Nanobody substitutions against a gene transfer agent family protein

The target is a gene transfer agent family protein from unclassified Hyphomicrobiales, possibly a single domain of it.

Target sequence: MTGNIPLFESRTLRFDTAVIALLEETHDASICELASKMTSNNYSSRLVTDIITCALVGGGLSLNEASDLMAERIETADFRSLAALAARLVHPLLFRSTNCA

Starting nanobody, numbered sequentially like the target: QVQLVETGGGLVQAGGSLRLSCAASGNIFKIVYMGWYRQAPGKQRELVAAIDDEGRTKYADSVQGRFTISRDNAKNAVYLQMNSLTPEDTAVYFCNALDVDEDDPDYGPFYWGQGTQVTVSS

The two are predicted to dock like this:
């Protein structure tokens, strides 16, 4: 997903292999399992924020930059909007055979 | 707002078939994802099958080869054909959909139906 995300309008939100591996290690689950949790409305606030933070890193921010931006957005954005964004970011990963075992 | 209504649940004997339907109505922008989930007593809701707006599908391992998801974009509907049912398939089945407005990046909620009971007797 690219282009039309005004919560992070000036930023690219993208996953690469490195941030996917970080998410999987952090949550002790495959990215397919994490995407399934997001699409089933079965997630924690930490999963939501980690997904978006990792997408910011994959899009070019350092971890510190992404964490600071995420902390700021948590204070100003409706959490349901953040959860919807996280689900929107990861749902395509359900359909990639390399992400699901 | 989008409403989802599931139909087609019921009681069936093992080895039988059912076809679930879920139709979306209301103020729809673009449904980019529809999925079927199920929840048995004492368990978490789990993905059964999903389909996107390009027709790509994903199935849970436990239903691969027995269940088929399909969608009718003109009707904003998704279907689940369930064959070779076993008692382990007994659950409430839920439909969901992701509706996205590309002109409003904050809009993109998942909507859920109320669920339909599927009971497979041995």
């Amino acid at each position: 997903m690219t282009g039309n995300i005004p919560l992070f309008e000036s930023r690219t939100l993208r996953f690469d292999t490195a941030v996917i591996a970080l998410l999987e290690e952090t949550h002790d689950a495959s990215i397919c399992e994490l995407a399934s949790k997001m699409t089933s409305n079965n997630y924690s606030s930490r999963l939501v924020t980690d997904i978006i933070t990792c997408a910011l890193v994959g899009g070019g921010l350092s971890l510190n930059e992404a964490s600071d931006l995420m902390a700021e957005r948590i204070e100003t954005a409706d959490f349901r909007s953040l959860a919807a964004l996280a689900a929107r970011l990861v749902h395509p990963l359900l359909f990639r055979s390399t992400n699901c075992a | 707002q989008v409403q989802l209504v599931e139909t087609g649940g019921g009681l069936v004997q093992a080895g039988g078939s059912l076809r679930l339907s879920c139709a979306a109505s209301g103020n729809i922008f673009k449904i980019v994802y529809m999925g079927w989930y199920r929840q048995a007593p004492g368990k978490q809701r789990e993905l059964v099958a999903a389909i996107d707006d390009e027709g790509r599908t994903k199935y849970a391992d436990s239903v691969q080869g027995r269940f088929t998801i399909s969608r009718d974009n003109a009707k904003n509907a998704v279907y689940l054909q369930m064959n070779s049912l076993t008692p382990e398939d007994t659950a409430v089945y839920f439909c969901n959909a992701l509706d996205v407005d590309e002109d409003d990046p904050d809009y993109g909620p998942f909507y859920w139906g109320q669920g339909t009971q599927v009971t497979v007797s041995s």

All structures and binding effects here are computed predictions, and none is an experimental measurement.

Round 1: what does Val32Lys + Pro109Met do to the nanobody?

Result: a large predicted loss, with no reliable binding pose. In the starting design, Val32 in CDR1 only grazes the target's His91, and Pro109 in CDR3 only grazes its Ala84. A buried lysine charge or a crowded methionine could be responsible, but the two changes are not tested separately. The starting sequence remains the working design.

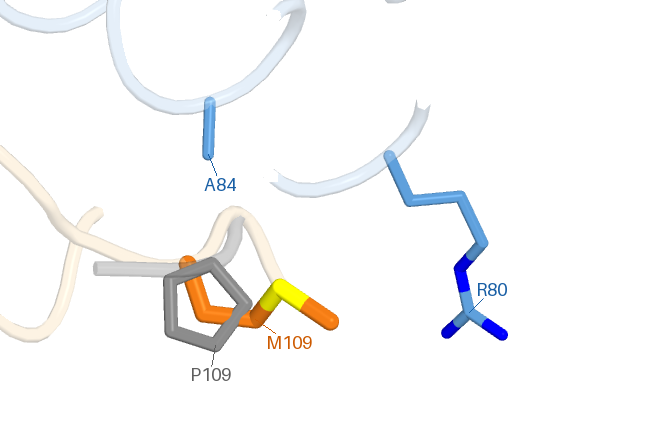
Pro109Met overlaid on the earlier pose near target Arg80 and Ala84, with the old side chain gray, the new one orange and target residues blue. These views use one predicted model apiece and draw its polar contacts as dashes; only those that persist from model to model count as bonds in the text.

Round 2: how does Tyr33Leu fare in CDR1?

Result: it ranks far lower and is dropped. Tyr33 lies against the target's Thr39, His91, Leu94 and Phe95, while the leucine variant finds no dependable pose. Leucine is hydrophobic but shorter and has no ring, so in these surroundings it may not fill the space that tyrosine does.

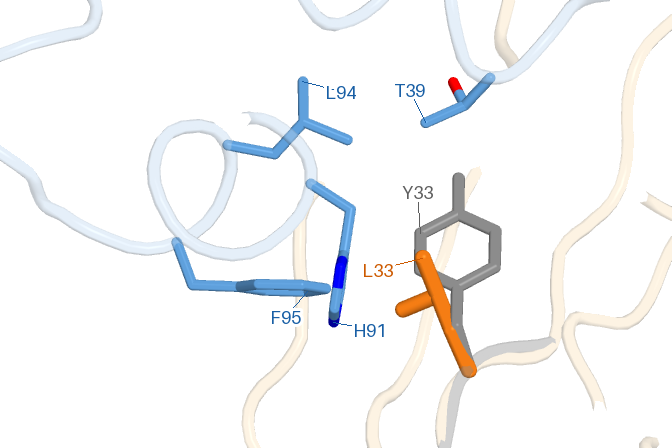
Tyr33Leu overlaid on the earlier pose, with target Thr39, His91, Leu94 and Phe95.

Round 3: what happens with Asp106Leu in CDR3?

Result: the ranking is essentially unchanged, and Asp106 stays. The aspartate brushes Pro6 and Leu7 in a loop near the target's N-terminus. Leucine instead brushes target Leu85, Arg88 and Leu89, apparently trading one marginal contact for another.

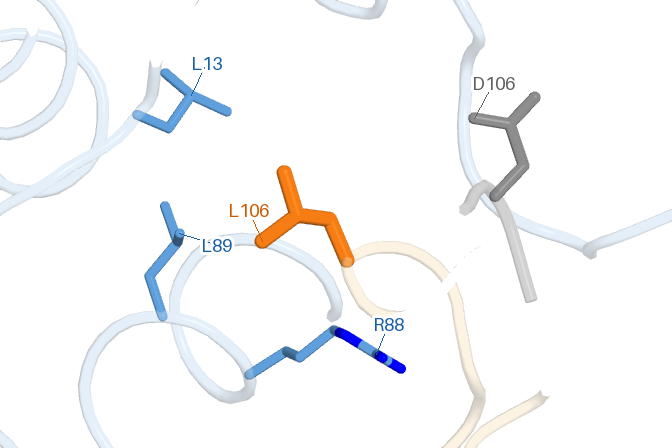
Asp106Leu with the old binder overlaid on the new pose, beside target Leu13, Arg88 and Leu89.

Round 4: what is the effect of Asp52Leu + Arg56Tyr in CDR2?

Result: the pair is predicted to destabilize the complex severely and is discarded. Both original residues rest against the target's Phe95, and the variant cannot be placed with confidence. Leucine and tyrosine look like natural partners for an aromatic ring, but they also change the loop's shape and remove its opposite charges. Either substitution could be the cause.

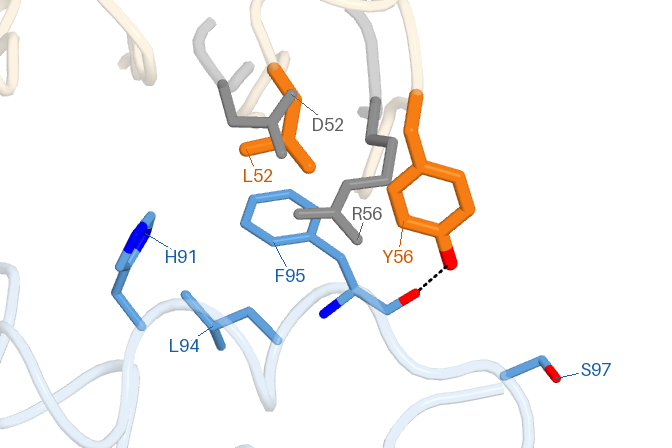
Asp52Leu and Arg56Tyr near target His91, Leu94, Phe95 and Ser97.

Round 5: how does Asp106Ser compare?

Result: a predicted loss, so the working design stands. Serine gives up the aspartate's light touch on target Pro6 and Leu7 and only skims Ser81. It is probably too short to offer much to either surface.

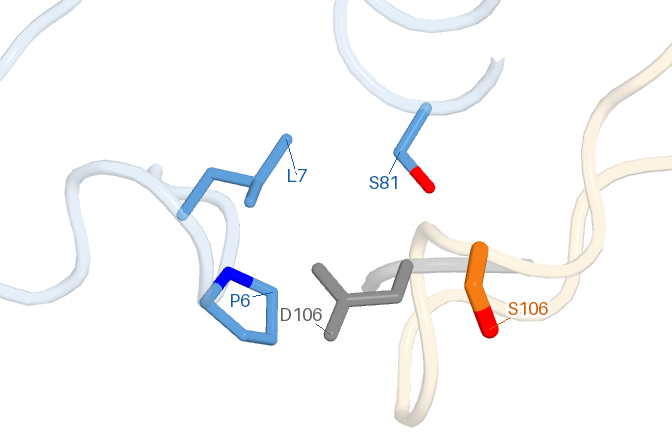
Asp106Ser with target Pro6, Leu7 and Ser81.

Round 6: what does Phe110Lys do in CDR3?

Result: this variant ranks much lower and is set aside. Phe110 sits against Thr39 and Ala87, both helical residues of the target, and with lysine no credible pose emerges. The likely cost is putting a charge where a nonpolar ring covers small, uncharged side chains.

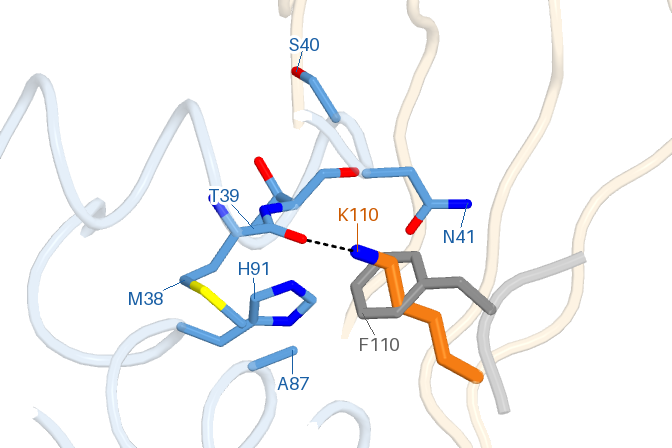
Phe110Lys among target Met38, Thr39, Ser40, Asn41, Ala87 and His91.

Round 7: what comes of Asp106Glu?

Result: a predicted gain, and Glu106 enters the working design. Where aspartate hardly reaches the target's N-terminal loop, glutamate settles against Pro6, Leu7 and Phe8 and hydrogen-bonds to the backbone of Leu7 and Phe8.

The charge is the same, so the extra methylene seems to bring the carboxylate within reach of the backbone NH groups. That also fits the other variants here: leucine's side chain cannot hydrogen-bond, and serine's is shorter still than aspartate's.

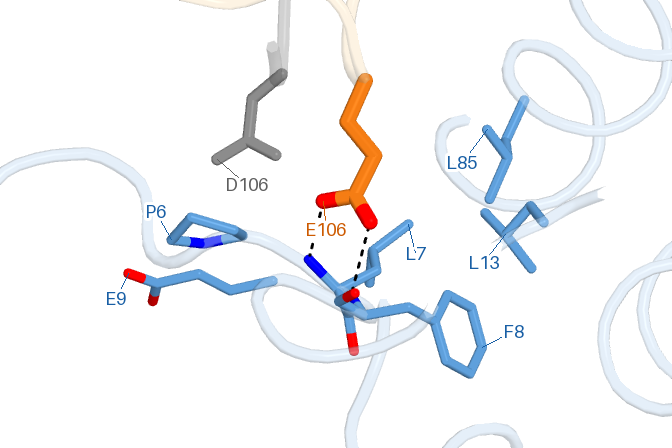
Asp106Glu with the old binder overlaid on the new pose, beside target Pro6, Leu7, Phe8, Glu9, Leu13 and Leu85.

Round 8: how does Val100Phe fare in CDR3?

Result: the predicted loss is large, and valine is retained. Val100 makes only glancing contact with the target's Arg88 in the working design, and the phenylalanine variant has no reliable pose. Aromatic rings can stack on arginine, but this one may be too bulky for the way CDR3 lies around it.

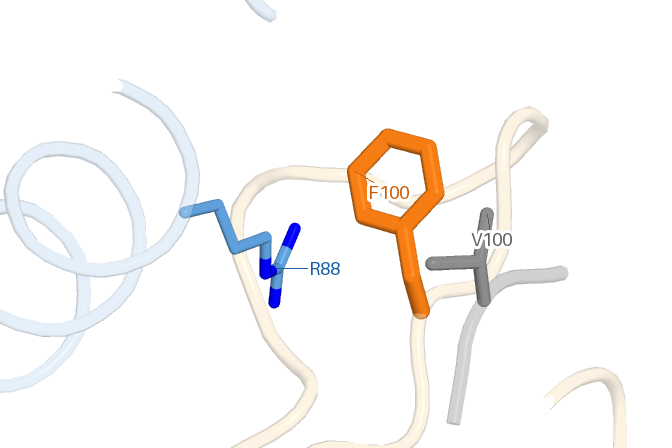
Val100Phe beside target Arg88.

Round 9: what is the effect of Phe110Met?

Result: it ranks lower and is not adopted. Methionine keeps the contact with target Thr39 but loses Ala87. Elsewhere, the nanobody's Val100 closes onto target Arg88 and its Trp112 onto target Asn41, without making up the difference. A flexible nonpolar chain seems to preserve the pose while fitting this version of the interface less well than the ring.

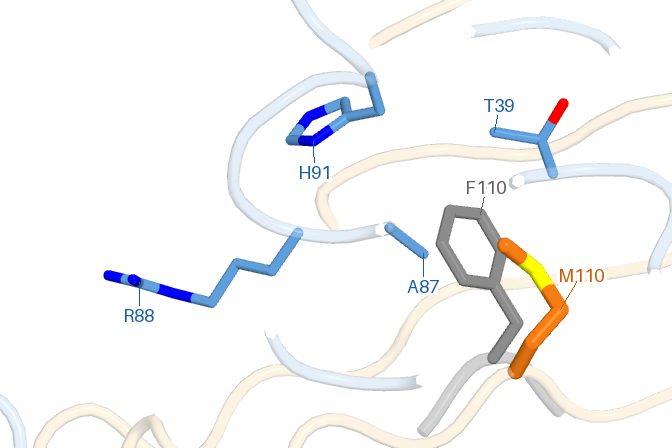
Phe110Met with target Thr39, Ala87, Arg88 and His91.

Round 10: what happens with Phe110Asp?

Result: aspartate is predicted to destabilize the complex sharply, so Phe110 stays. No trustworthy pose replaces the packing on target Thr39 and Ala87. Since lysine fares similarly and methionine does less harm, the site appears to disfavor charge of either sign.

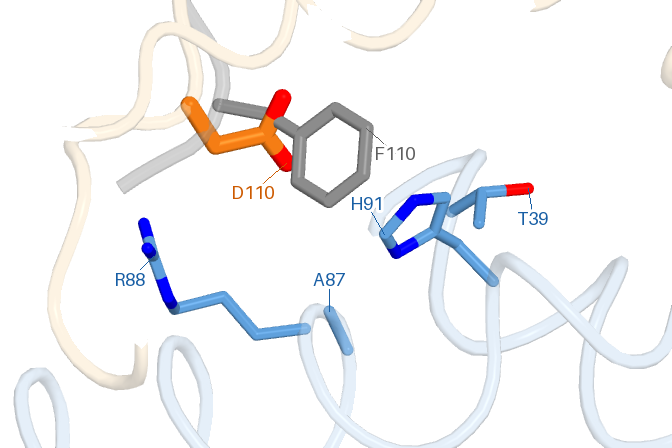
Phe110Asp overlaid on the earlier pose, with target Thr39, Ala87, Arg88 and His91.

Round 11: what does Tyr33Arg do?

Result: a steep predicted loss, and the substitution is dropped. Tyrosine here leans on the target's His91, Leu94 and Phe95, whereas the arginine variant cannot be docked convincingly. Arginine has length and a flat end, but its charge is probably unwelcome on this largely nonpolar patch.

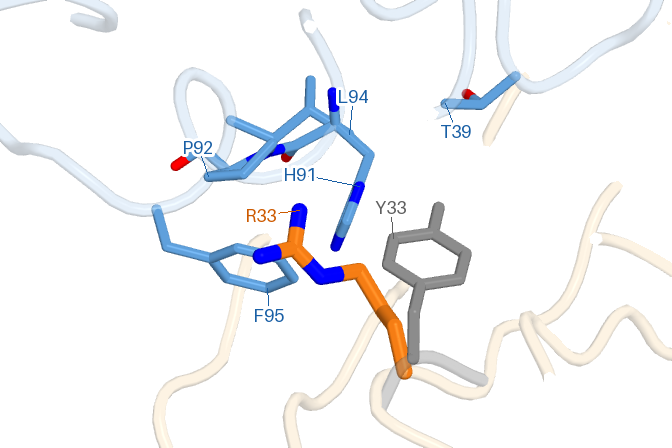
Tyr33Arg overlaid on the earlier pose, with target Thr39, His91, Pro92, Leu94 and Phe95.

Round 12: how does Gly108Ala in CDR3 compare?

Result: it ranks higher and joins Glu106 in the working design. Glycine only skirts the target's Ala84 and Arg88, while alanine rests against Arg88. The added methyl group plausibly fills a small gap, and replacing glycine may also make the loop less floppy.

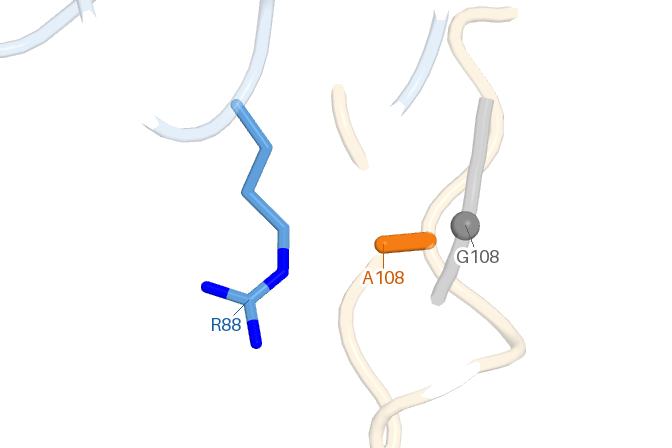
Gly108Ala beside target Arg88.

Round 13: how does Tyr33Leu fare with Glu106 and Ala108 in place?

Result: again a large predicted loss, and Tyr33 is kept. The ring's contacts with target Thr39, His91, Leu94 and Phe95 give way to an unresolved pose. These two CDR3 changes evidently do not suffice to accommodate leucine.

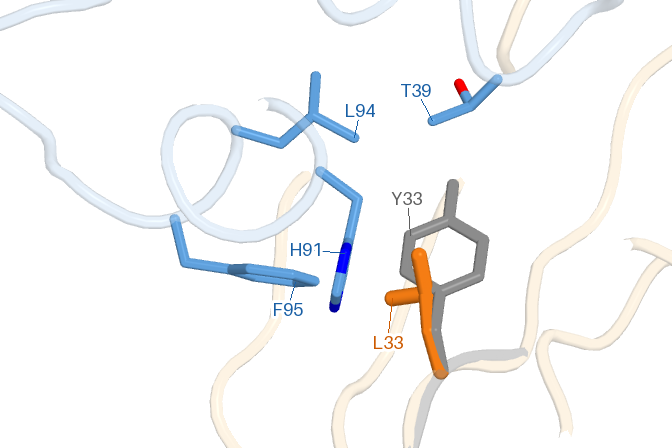
Tyr33Leu overlaid on the earlier pose, beside target Thr39, His91, Leu94 and Phe95.

Round 14: what comes of Asp52Ala in CDR2?

Result: the variant ranks lower, leaving Asp52 in place. Alanine contacts the target's Phe95 just as aspartate does, so the contacts do not explain the drop. The aspartate may help hold CDR2 in shape.

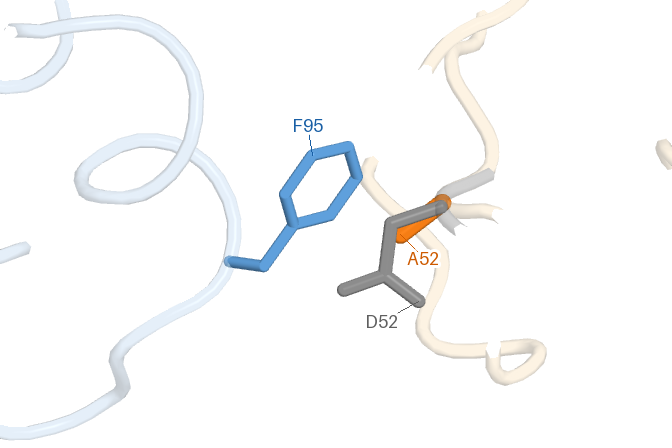
Asp52Ala beside target Phe95.

Round 15: what is the effect of Pro109Ala in CDR3?

Result: alanine is predicted to stabilize the complex and is carried forward. Pro109 has no consistent target contact at this stage, and Ala109 only grazes target Ala84, so the larger changes lie elsewhere. The nanobody's Val32 now meets target His91, and its Leu98 shifts from His91 to Ala84 and Ala87. Its Tyr33 loses target Leu94, and its Arg45 loses a backbone hydrogen bond to target Asn42.

Removing proline's constraint may let CDR3 settle differently. Methionine removes it too in round 1, but is bulkier and arrives together with Val32Lys.

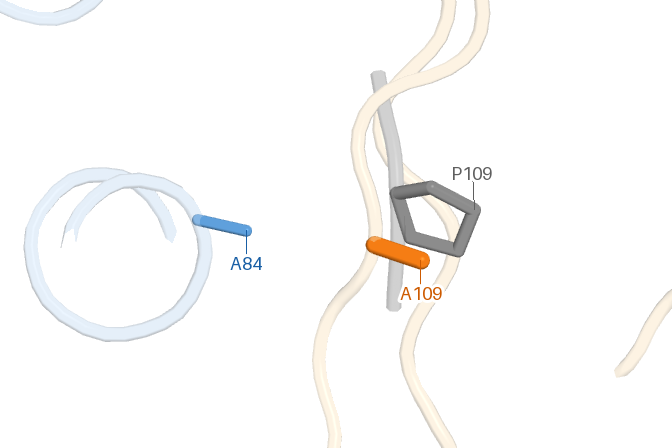
Pro109Ala beside target Ala84.

Round 16: what does Tyr33Leu + Phe110Met do?

Result: the pair ranks higher, and both substitutions enter the working design. Leu33 keeps the tyrosine's contacts with target Thr39, His91 and Phe95. Phe110, by now lying on target Ala83, Ala84 and Ala87, gives way to a methionine that lightly touches Met38, Thr39, Ala84 and Ala87.

Around them, the nanobody's Arg45 regains its bond to target Asn42, its Lys58 hydrogen-bonds to the backbone of target Ser97, and its Leu98 returns to target His91 while leaving Ala84. The nanobody's Ala50 loses target Phe95.

Each substitution ranks lower alone in earlier rounds, so neither can take the credit. Slimming both side chains may let the surfaces seat together differently, or Ala109 may have changed what fits. Neither is tried alone alongside Ala109, so the question stays open.

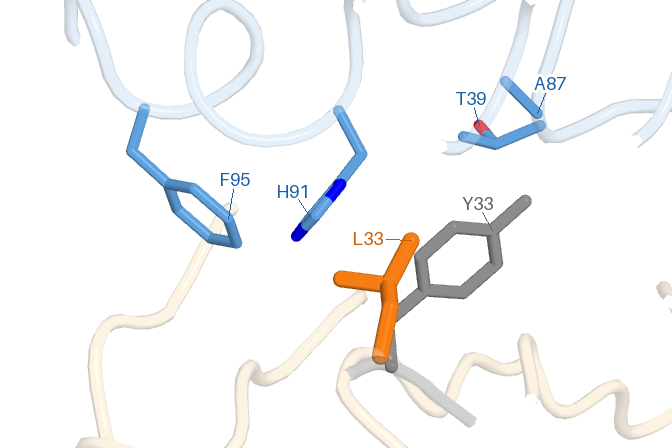
Tyr33Leu with target Thr39, Ala87, His91 and Phe95.

Round 17: what happens with Phe29Asp in CDR1?

Result: no meaningful change in ranking, so Phe29 stays. Neither residue makes lasting contact with the target, which probably explains why so drastic a swap matters so little. The nanobody's Leu98 loses target Ala87 without evident cost.

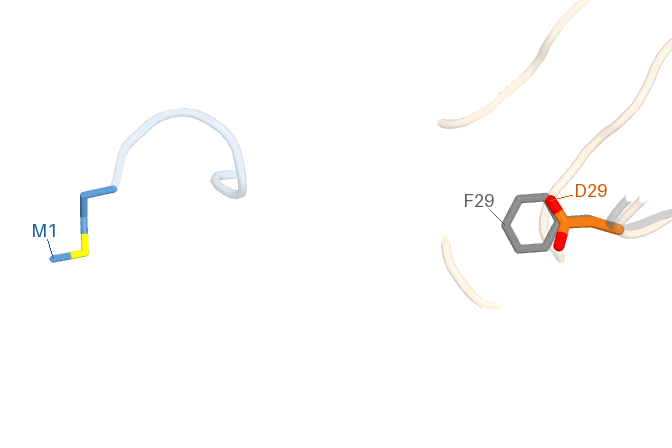
Phe29Asp with target Met1.

The best design overall is the one from round 16, carrying Tyr33Leu + Asp106Glu + Gly108Ala + Pro109Ala + Phe110Met. It ranks far higher than the start, and its interface is predicted with confidence.

Final sequence: QVQLVETGGGLVQAGGSLRLSCAASGNIFKIVLMGWYRQAPGKQRELVAAIDDEGRTKYADSVQGRFTISRDNAKNAVYLQMNSLTPEDTAVYFCNALDVDEDDPEYAAMYWGQGTQVTVSS

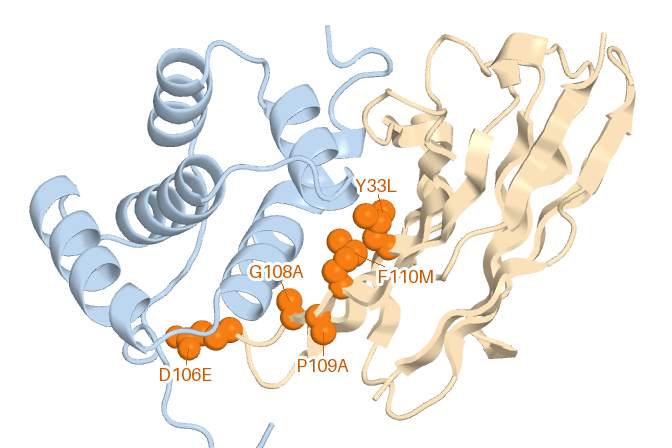
The whole final complex, with the target pale blue, the nanobody pale orange and the side chains that differ from the start as orange spheres.

What does this target want from a binder? The predictions favor uncharged, largely hydrophobic cover for its helical surface at Thr39, Ala87, His91 and Phe95, supplied by the nanobody's Val32, Leu33 and Leu98, with light help from Met110. Positions 33 and 110 are best chosen together and in context: tyrosine with phenylalanine is preferred to either single swap in the earlier designs, while leucine with methionine ranks higher in the design carrying Ala109.

Around the target's Arg88, the predictions favor compact side chains, with Val100 and Ala108 against it and Ala109 nearby, while the backbone of nanobody Asp101, Asp104 and Tyr107 hydrogen-bonds to it. Position 106 does best with glutamate, long enough to reach the backbone of target Leu7 and Phe8.

Several unchanged residues complete the modelled interface. The nanobody's Tyr37 and Asn96 hydrogen-bond to target Thr39, its Trp112 covers target Ser40 and Asn41, and its Arg45 backbone bonds to target Asn42. In CDR2, Asp52, Arg56 and Lys58 gather around target Phe95, with Lys58 also bonding to the backbone of target Ser97 and Thr98.

The predictions argue against arginine at nanobody position 33, either charge at 110, phenylalanine at 100, serine at 106 and alanine at 52, as well as the pairs Val32Lys + Pro109Met and Asp52Leu + Arg56Tyr.